Interviewer: The target is the DUF2508 domain-containing protein from Anoxybacter fermentans: MIVERFKDLVYEYWNSSSEETVRLREEIEDAKKDWICAQNYFQNVTDPDLIDHAIYMLEAAEAKYTYLLKQARNSMIR

The starting minibinder is: SGLSDEEFREAVEEVFEAEPEESYERLRAIIRAGLSARHRQILAWAFYLQGMELESEELKRAAVSALRSGASEEQLEEVLEIYRELRRQ

Designer: All structures and binding effects here are computed estimates, untested by experiment.

Interviewer: Will the target be bound less tightly with methionine in place of the binder's Arg68?

Designer: Yes, less tightly, by prediction. Arg68, on helix 4, forms a salt bridge with the target's Asp52. Methionine offers length without charge, and the variant has no reliable docking position, which suggests the charge matters. The starting design remains the parent, the best so far and the base for the next edit.

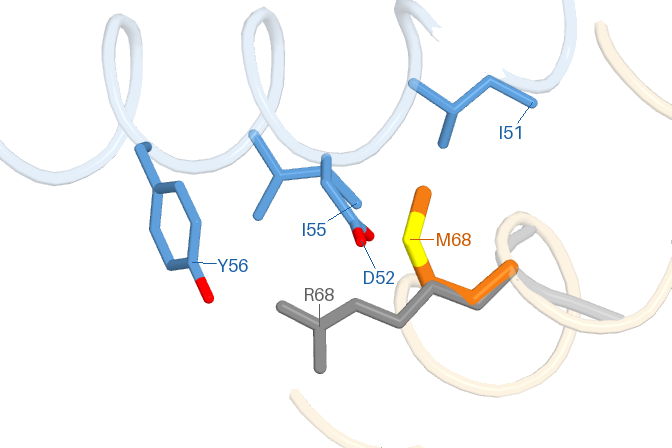
Methionine in place of Arg68, overlaid on the parent's pose near Asp52, with the old side chain gray, the new one orange and target residues blue. Dashes in these pictures mark polar contacts in a single prediction; only those that persist from model to model count as bonds in the text.

Interviewer: Hypothetically, would leucines in place of Arg38 and Val64 make binding worse or better?

Designer: Worse, in the model. Arg38, on helix 3, grazes the target's Thr46, while Val64, on helix 4, rests against its Ile55. The pair removes a charge and adds bulk, and no convincing complex emerges. Either edit could be responsible.

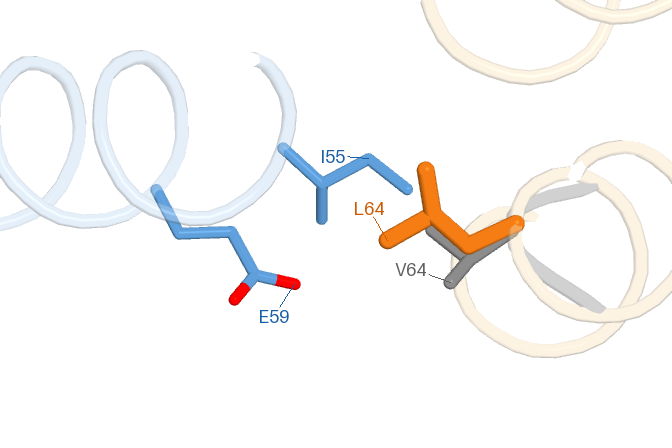
Leucine in place of Val64, overlaid on the parent's pose near Ile55 and Glu59.

Interviewer: Can I order histidine in place of Leu67 without worrying about losing binding?

Designer: No, predicted binding drops. Leu67, on helix 4, only brushes the target's Ile51. A polar ring may suit that greasy neighbor poorly, though the variant's placement is too uncertain to tell.

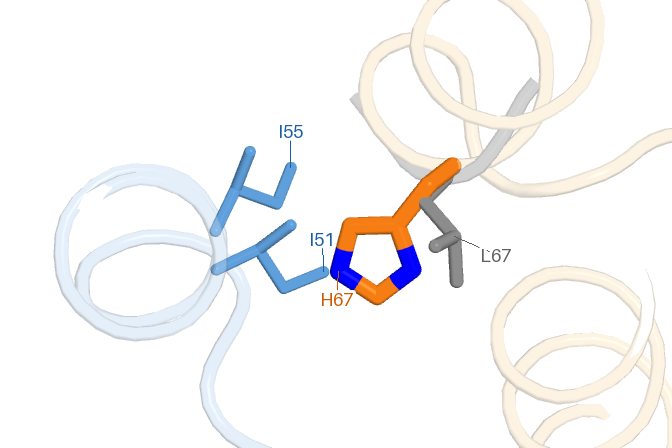
Histidine in place of Leu67, overlaid on the parent's pose near Ile51 and Ile55.

Interviewer: Suppose alanine stood in place of Met52. Would this become a poorer binder?

Designer: No, it is predicted to be about as good. Met52, on helix 3, lies against the target's Trp35 and Glu62, whereas alanine just reaches Glu62. New contacts elsewhere may compensate, including a hydrogen bond from the binder's Arg9 to the target's Gln43. The parent keeps methionine.

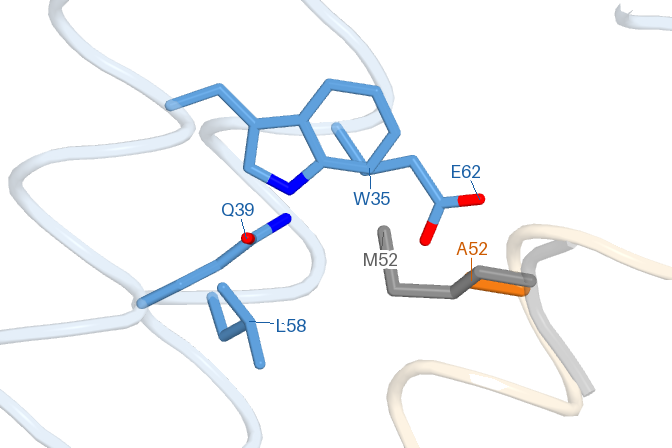
Alanine in place of Met52, near Trp35 and Glu62.

Interviewer: What is the binding consequence of phenylalanine in place of Arg38?

Designer: Decline, as modeled. A rigid, nonpolar ring replaces a flexible hydrogen-bond donor, and the model cannot settle on a pose. Arginine's faint touch on the target's Thr46 does little to explain that.

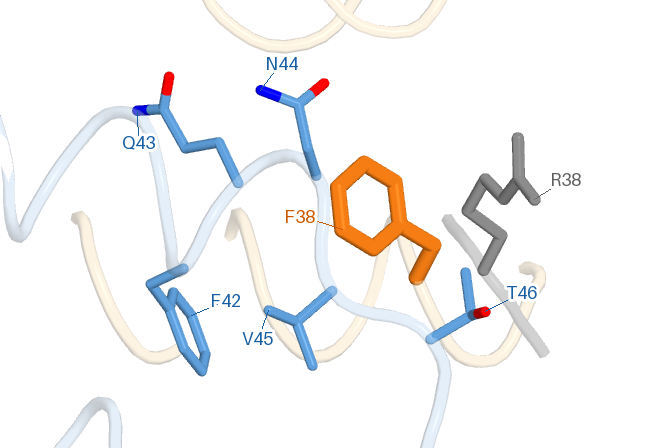
Phenylalanine in place of Arg38, near Gln43 and Thr46.

Interviewer: How would you describe the impact of proline in place of Val64, together with tyrosine in place of Leu67?

Designer: Negative, the prediction says. The original residues meet the target's Ile55 and Ile51, respectively, and the variant has no dependable fit. Proline could disrupt helix 4 and tyrosine could crowd the interface, but this round cannot separate them.

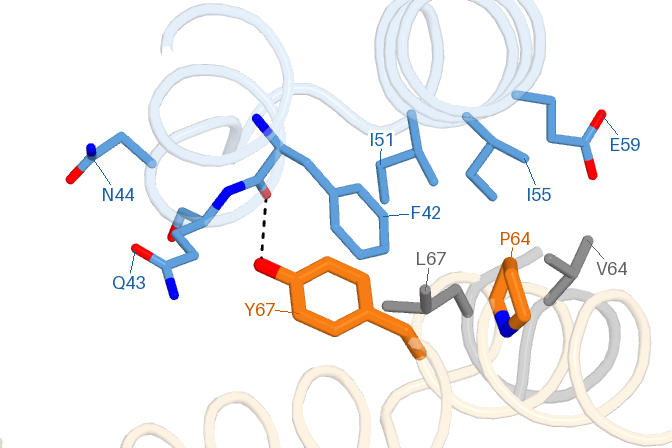
Proline in place of Val64 and tyrosine in place of Leu67, near Ile51 and Ile55.

Interviewer: Will the target be bound less tightly with phenylalanine in place of Leu67?

Designer: Yes, less tightly, according to the model, which again cannot place the binder firmly. Phenylalanine keeps leucine's hydrophobic character beside the target's Ile51, so ring shape may be a problem it shares with histidine.

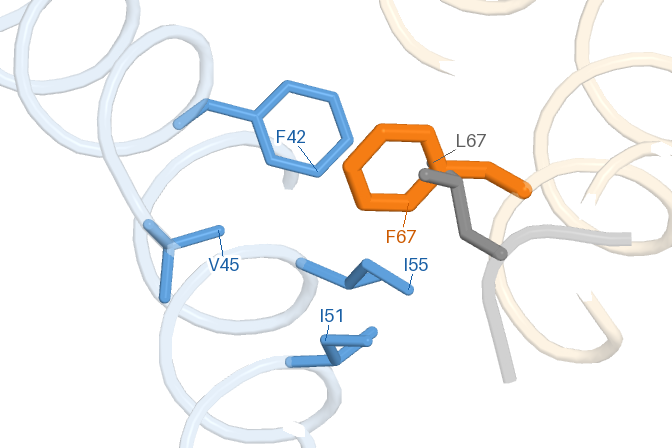
Phenylalanine in place of Leu67, near Phe42 and Ile51.

Interviewer: Would leucine in place of Arg68 make binding worse or better?

Designer: Worse, by prediction, and the docking is uncertain. Leucine suits a helix but, like methionine, cannot form a salt bridge with the target's Asp52. Both results point toward a positive charge here.

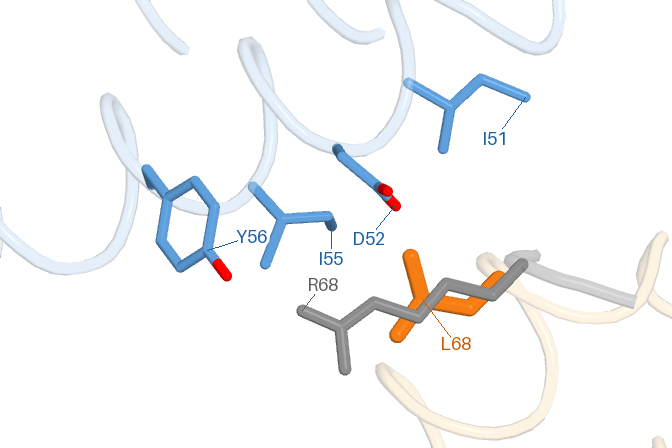
Leucine in place of Arg68, near Asp52 and Ile55.

Interviewer: Can I safely order phenylalanine in place of Met52 with valine in place of Lys60?

Designer: No, binding is expected to drop, and no clear pose survives. Valine cannot make the salt bridge from Lys60, on helix 4, to the target's Glu62. Phenylalanine is also stiffer than the methionine beside the target's Trp35. Either change might hurt.

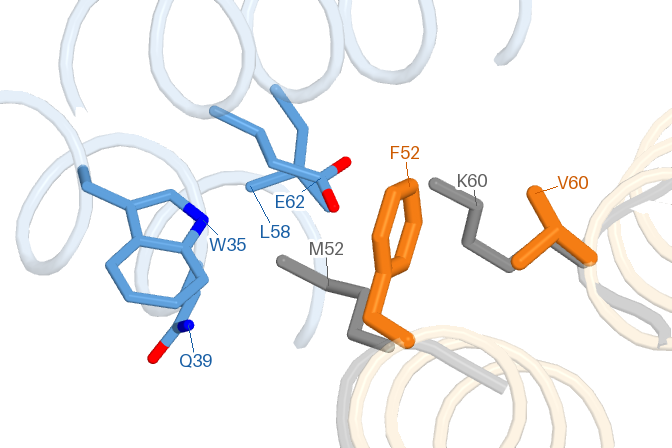
Phenylalanine in place of Met52 and valine in place of Lys60, overlaid on the parent's pose near Trp35 and Glu62.

Interviewer: Suppose methionine stood in place of Leu49. Would this be a poorer binder?

Designer: No, about as good as before, in the model. Leu49, on helix 3, skims the target's Gln39. The longer methionine packs against it more fully, but brings no clear gain, so leucine stays.

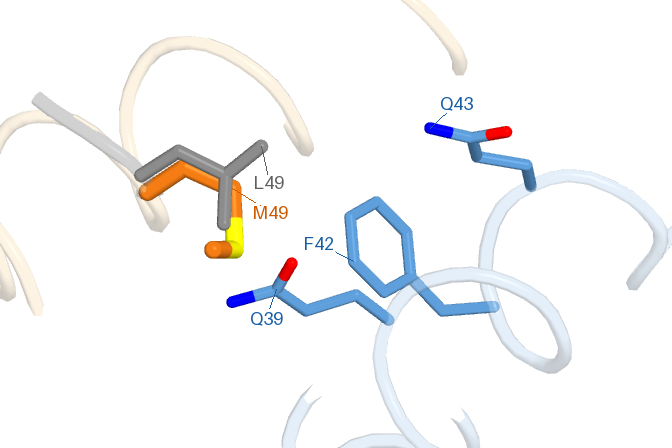
Methionine in place of Leu49, near Gln39 and Phe42.

Interviewer: Give me a verdict on tyrosine in place of Leu67, on its own.

Designer: Decline, computationally. Even without the proline, tyrosine leaves the binder with no trustworthy placement. Histidine, phenylalanine and tyrosine all fall short, suggesting that the spot by the target's Ile51 prefers leucine's shape to a flat ring.

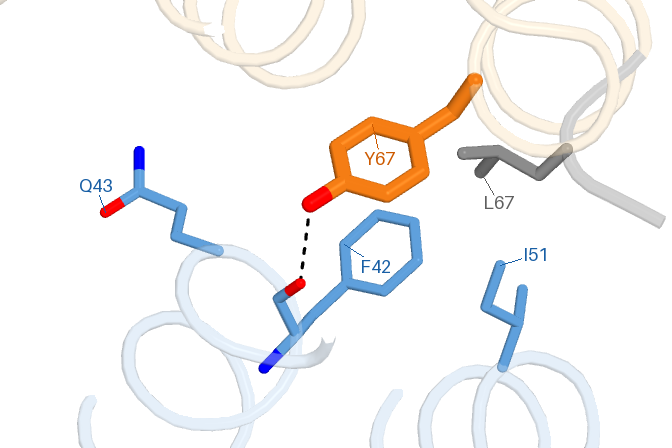
Tyrosine in place of Leu67, near Phe42 and Ile51.

Interviewer: What is the impact of threonine in place of Arg38, plus phenylalanine in place of Trp45?

Designer: Negative, most likely, with no well-defined complex predicted. Trp45, on helix 3, presses against the target's Phe42, Gln43 and Leu58. Phenylalanine lacks its hydrogen-bond donor, and threonine lacks the reach and charge of Arg38 near the target's Thr46. Their effects cannot be untangled.

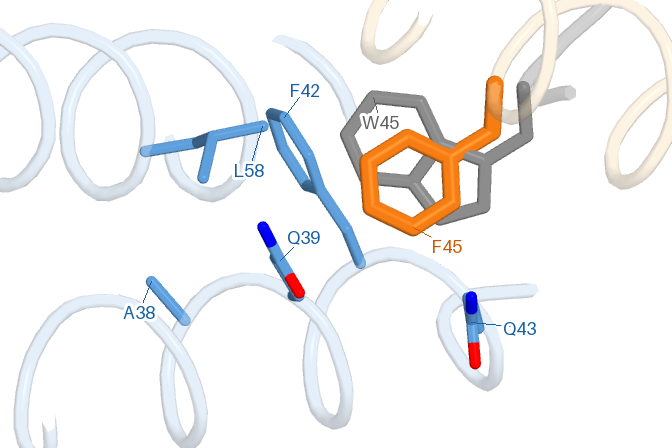
Phenylalanine in place of Trp45, overlaid on the parent's pose near Phe42, Gln43 and Leu58.

Interviewer: Will the target be bound less tightly with isoleucine in place of Trp45 and asparagine in place of Lys60?

Designer: Yes, less tightly, by prediction. Isoleucine puts a branched, wholly nonpolar side chain by the target's Phe42, and asparagine gives up the charge that pairs with its Glu62. The pose is unresolved, and so is the blame. The parent is still the starting design.

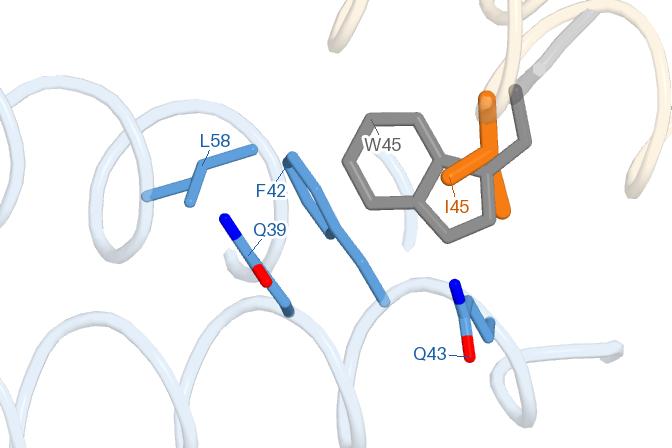
Isoleucine in place of Trp45, overlaid on the parent's pose near Phe42 and Leu58.

Interviewer: Hypothetically, would alanine in place of Val64 make binding worse or better?

Designer: Better, the model says. Valine packs against the target's Ile55, while alanine hardly reaches it. The binder's Arg9 trades packing on the target's Gln43 for a hydrogen bond to Asn44. Its Gln41 and Trp45 gain hydrogen bonds to the backbone of the target's Thr46 and Val45, respectively. A small, helix-friendly residue perhaps lets the binder seat differently. This becomes the parent.

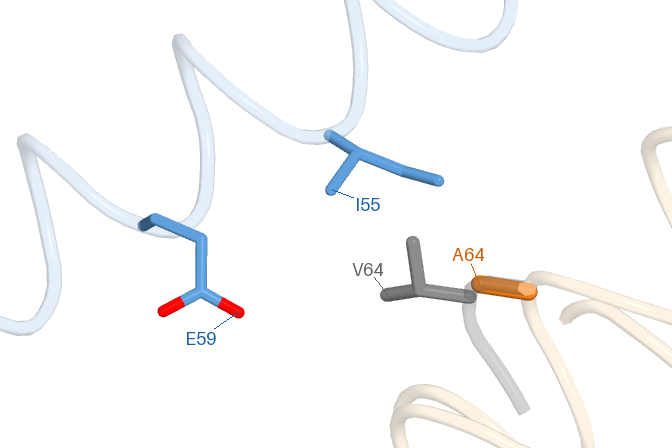
Alanine in place of Val64, near Ile55 and Glu59.

Interviewer: Can I order glutamine in place of Trp45 without worrying about losing binding?

Designer: Yes, predicted binding improves greatly. In the parent, tryptophan contacts the target's Gln43, Ala54, Ile55 and Leu58 and hydrogen-bonds to its Val45 backbone. Glutamine bonds to the backbone of both Phe42 and Val45, and packs against Phe42 and Gln43. The binder's Tyr48 and Leu49 now rest on Phe42, and its Arg38 bonds to the Gln43 backbone. A slim amide seems to satisfy the backbone where the target's helix ends, while leaving room for neighbors to pack. The edit is carried forward.

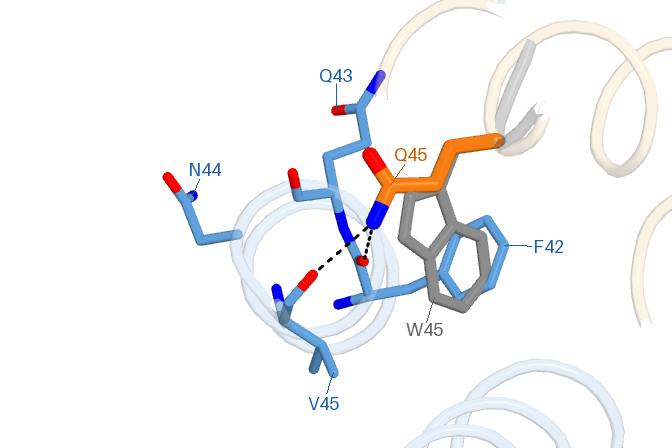
Glutamine in place of Trp45, with the old binder overlaid on the new pose near Phe42, Gln43 and Val45.

Interviewer: Suppose valine stood in place of Leu49. Would this become a poorer binder?

Designer: Yes, a far poorer one, as modeled. Leucine now covers the target's Phe42 and Gln43, but the shorter valine only grazes Gln43. The binder's Tyr48 and Lys60 also lose their polar links to the target's Glu59, and its Met52 leaves Glu62. Reach appears to matter, which fits the earlier tolerance of methionine. Leucine stays.

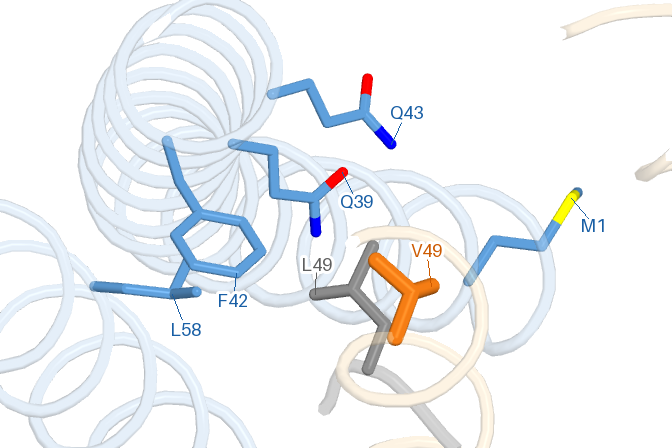
Valine in place of Leu49, near Phe42 and Gln43.

Interviewer: What follows from tyrosine in place of Gln50 with isoleucine in place of Arg68?

Designer: Decline, and a large one by prediction. Neither residue at position 50, on helix 3, holds a steady target contact. Isoleucine packs against the target's Asp52 and Ile55, but the salt bridge goes, as does the bond from the binder's Arg38 to the target's Gln43 backbone, despite new packing elsewhere. Lost charge would fit the other Arg68 edits, though tyrosine may contribute. Neither is kept.

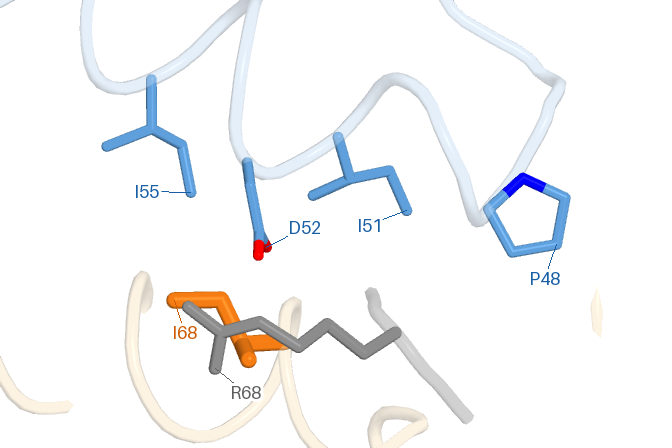
Isoleucine in place of Arg68, near Asp52 and Ile55.

Interviewer: How would you describe the impact of leucine in place of Gln41 and methionine in place of Gln45?

Designer: Negative, in the prediction. Gln41, on helix 3, bonds to the target's Thr46 backbone, whereas leucine finds no lasting contact. Methionine still packs on the target's Phe42 and Gln43, but loses the bonds to the Phe42 and Val45 backbone. Packing seems a poor substitute for those bonds, though each edit's share is unknown. The parent keeps both glutamines.

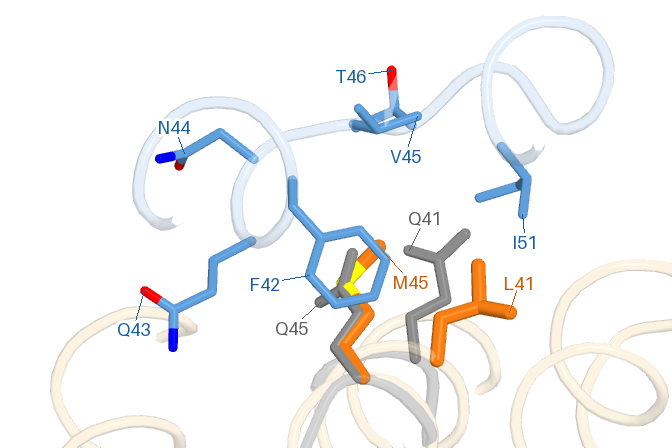
Leucine in place of Gln41 and methionine in place of Gln45, near Phe42, Val45 and Thr46.

Interviewer: Will the target be bound less tightly with glutamine in place of Arg9 and alanine in place of Val79?

Designer: No, more tightly, the model predicts. Position 9, on helix 1, only brushes the target's Gln43 with either side chain, and position 79, on helix 5, has no steady target contact before or after. The contacts do not explain the gain, and neither edit can take sole credit. Both are kept.

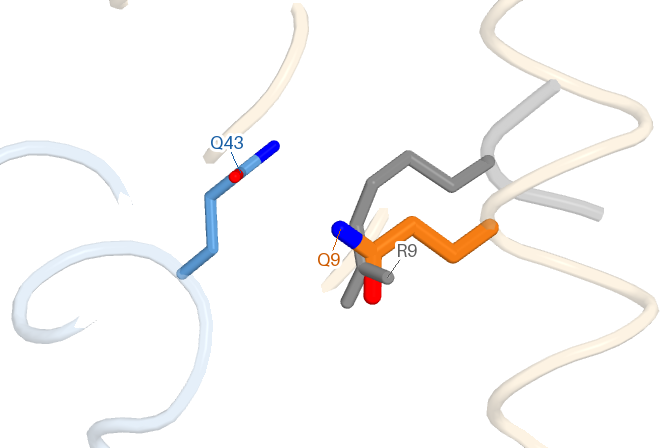
Glutamine in place of Arg9, near Gln43.

Interviewer: Which design is best overall?

Designer: That one, with glutamines in place of Arg9 and Trp45 and alanines in place of Val64 and Val79. It is predicted to bind far better than the start, with a confidently modeled interface. Its sequence is: SGLSDEEFQEAVEEVFEAEPEESYERLRAIIRAGLSARHRQILAQAFYLQGMELESEELKRAAASALRSGASEEQLEEALEIYRELRRQ

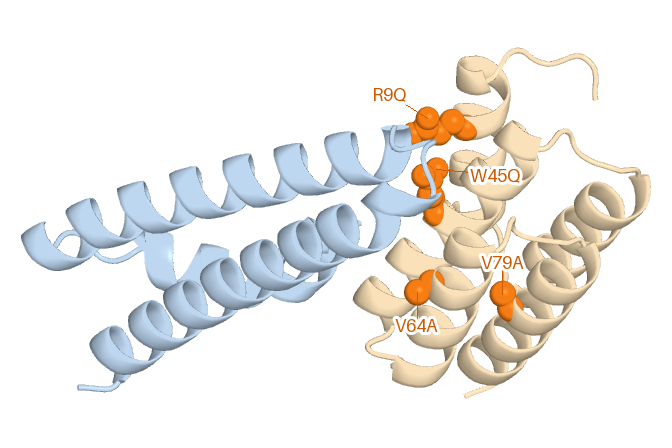
The whole final complex, with the target pale blue, the binder pale orange and the side chains that differ from the start as orange spheres.

Interviewer: What does this target want from a binder?

Designer: The predictions favor hydrogen bonding to the target's backbone from Phe42 to Thr46, supplied by the binder's Arg38, Gln41 and Gln45. Alongside, they favor hydrophobic cover for the target's Phe42, from Tyr48, Leu49 and Leu67. Tyr48 also meets the target's Ile55 and Leu58 and bonds to its Glu59, while Leu67 meets its Ile51. Positive side chains suit the target's acids, with Arg68 facing Asp52 and Lys60 facing Glu59. The binder's position 64 does best with a small residue. Its Met52 packs on the target's Trp35, Leu58 and Glu62, although alanine there is tolerated in the starting design.

The modeled results argue against rings at binder position 67, shortening Leu49, removing the charge at 68, and swapping the polar side chains at 38, 41 and 45 for greasy ones, though the evidence at 41 comes only from paired edits. At position 45, a slim side chain that bonds to the target's backbone is predicted to serve far better than a bulky tryptophan.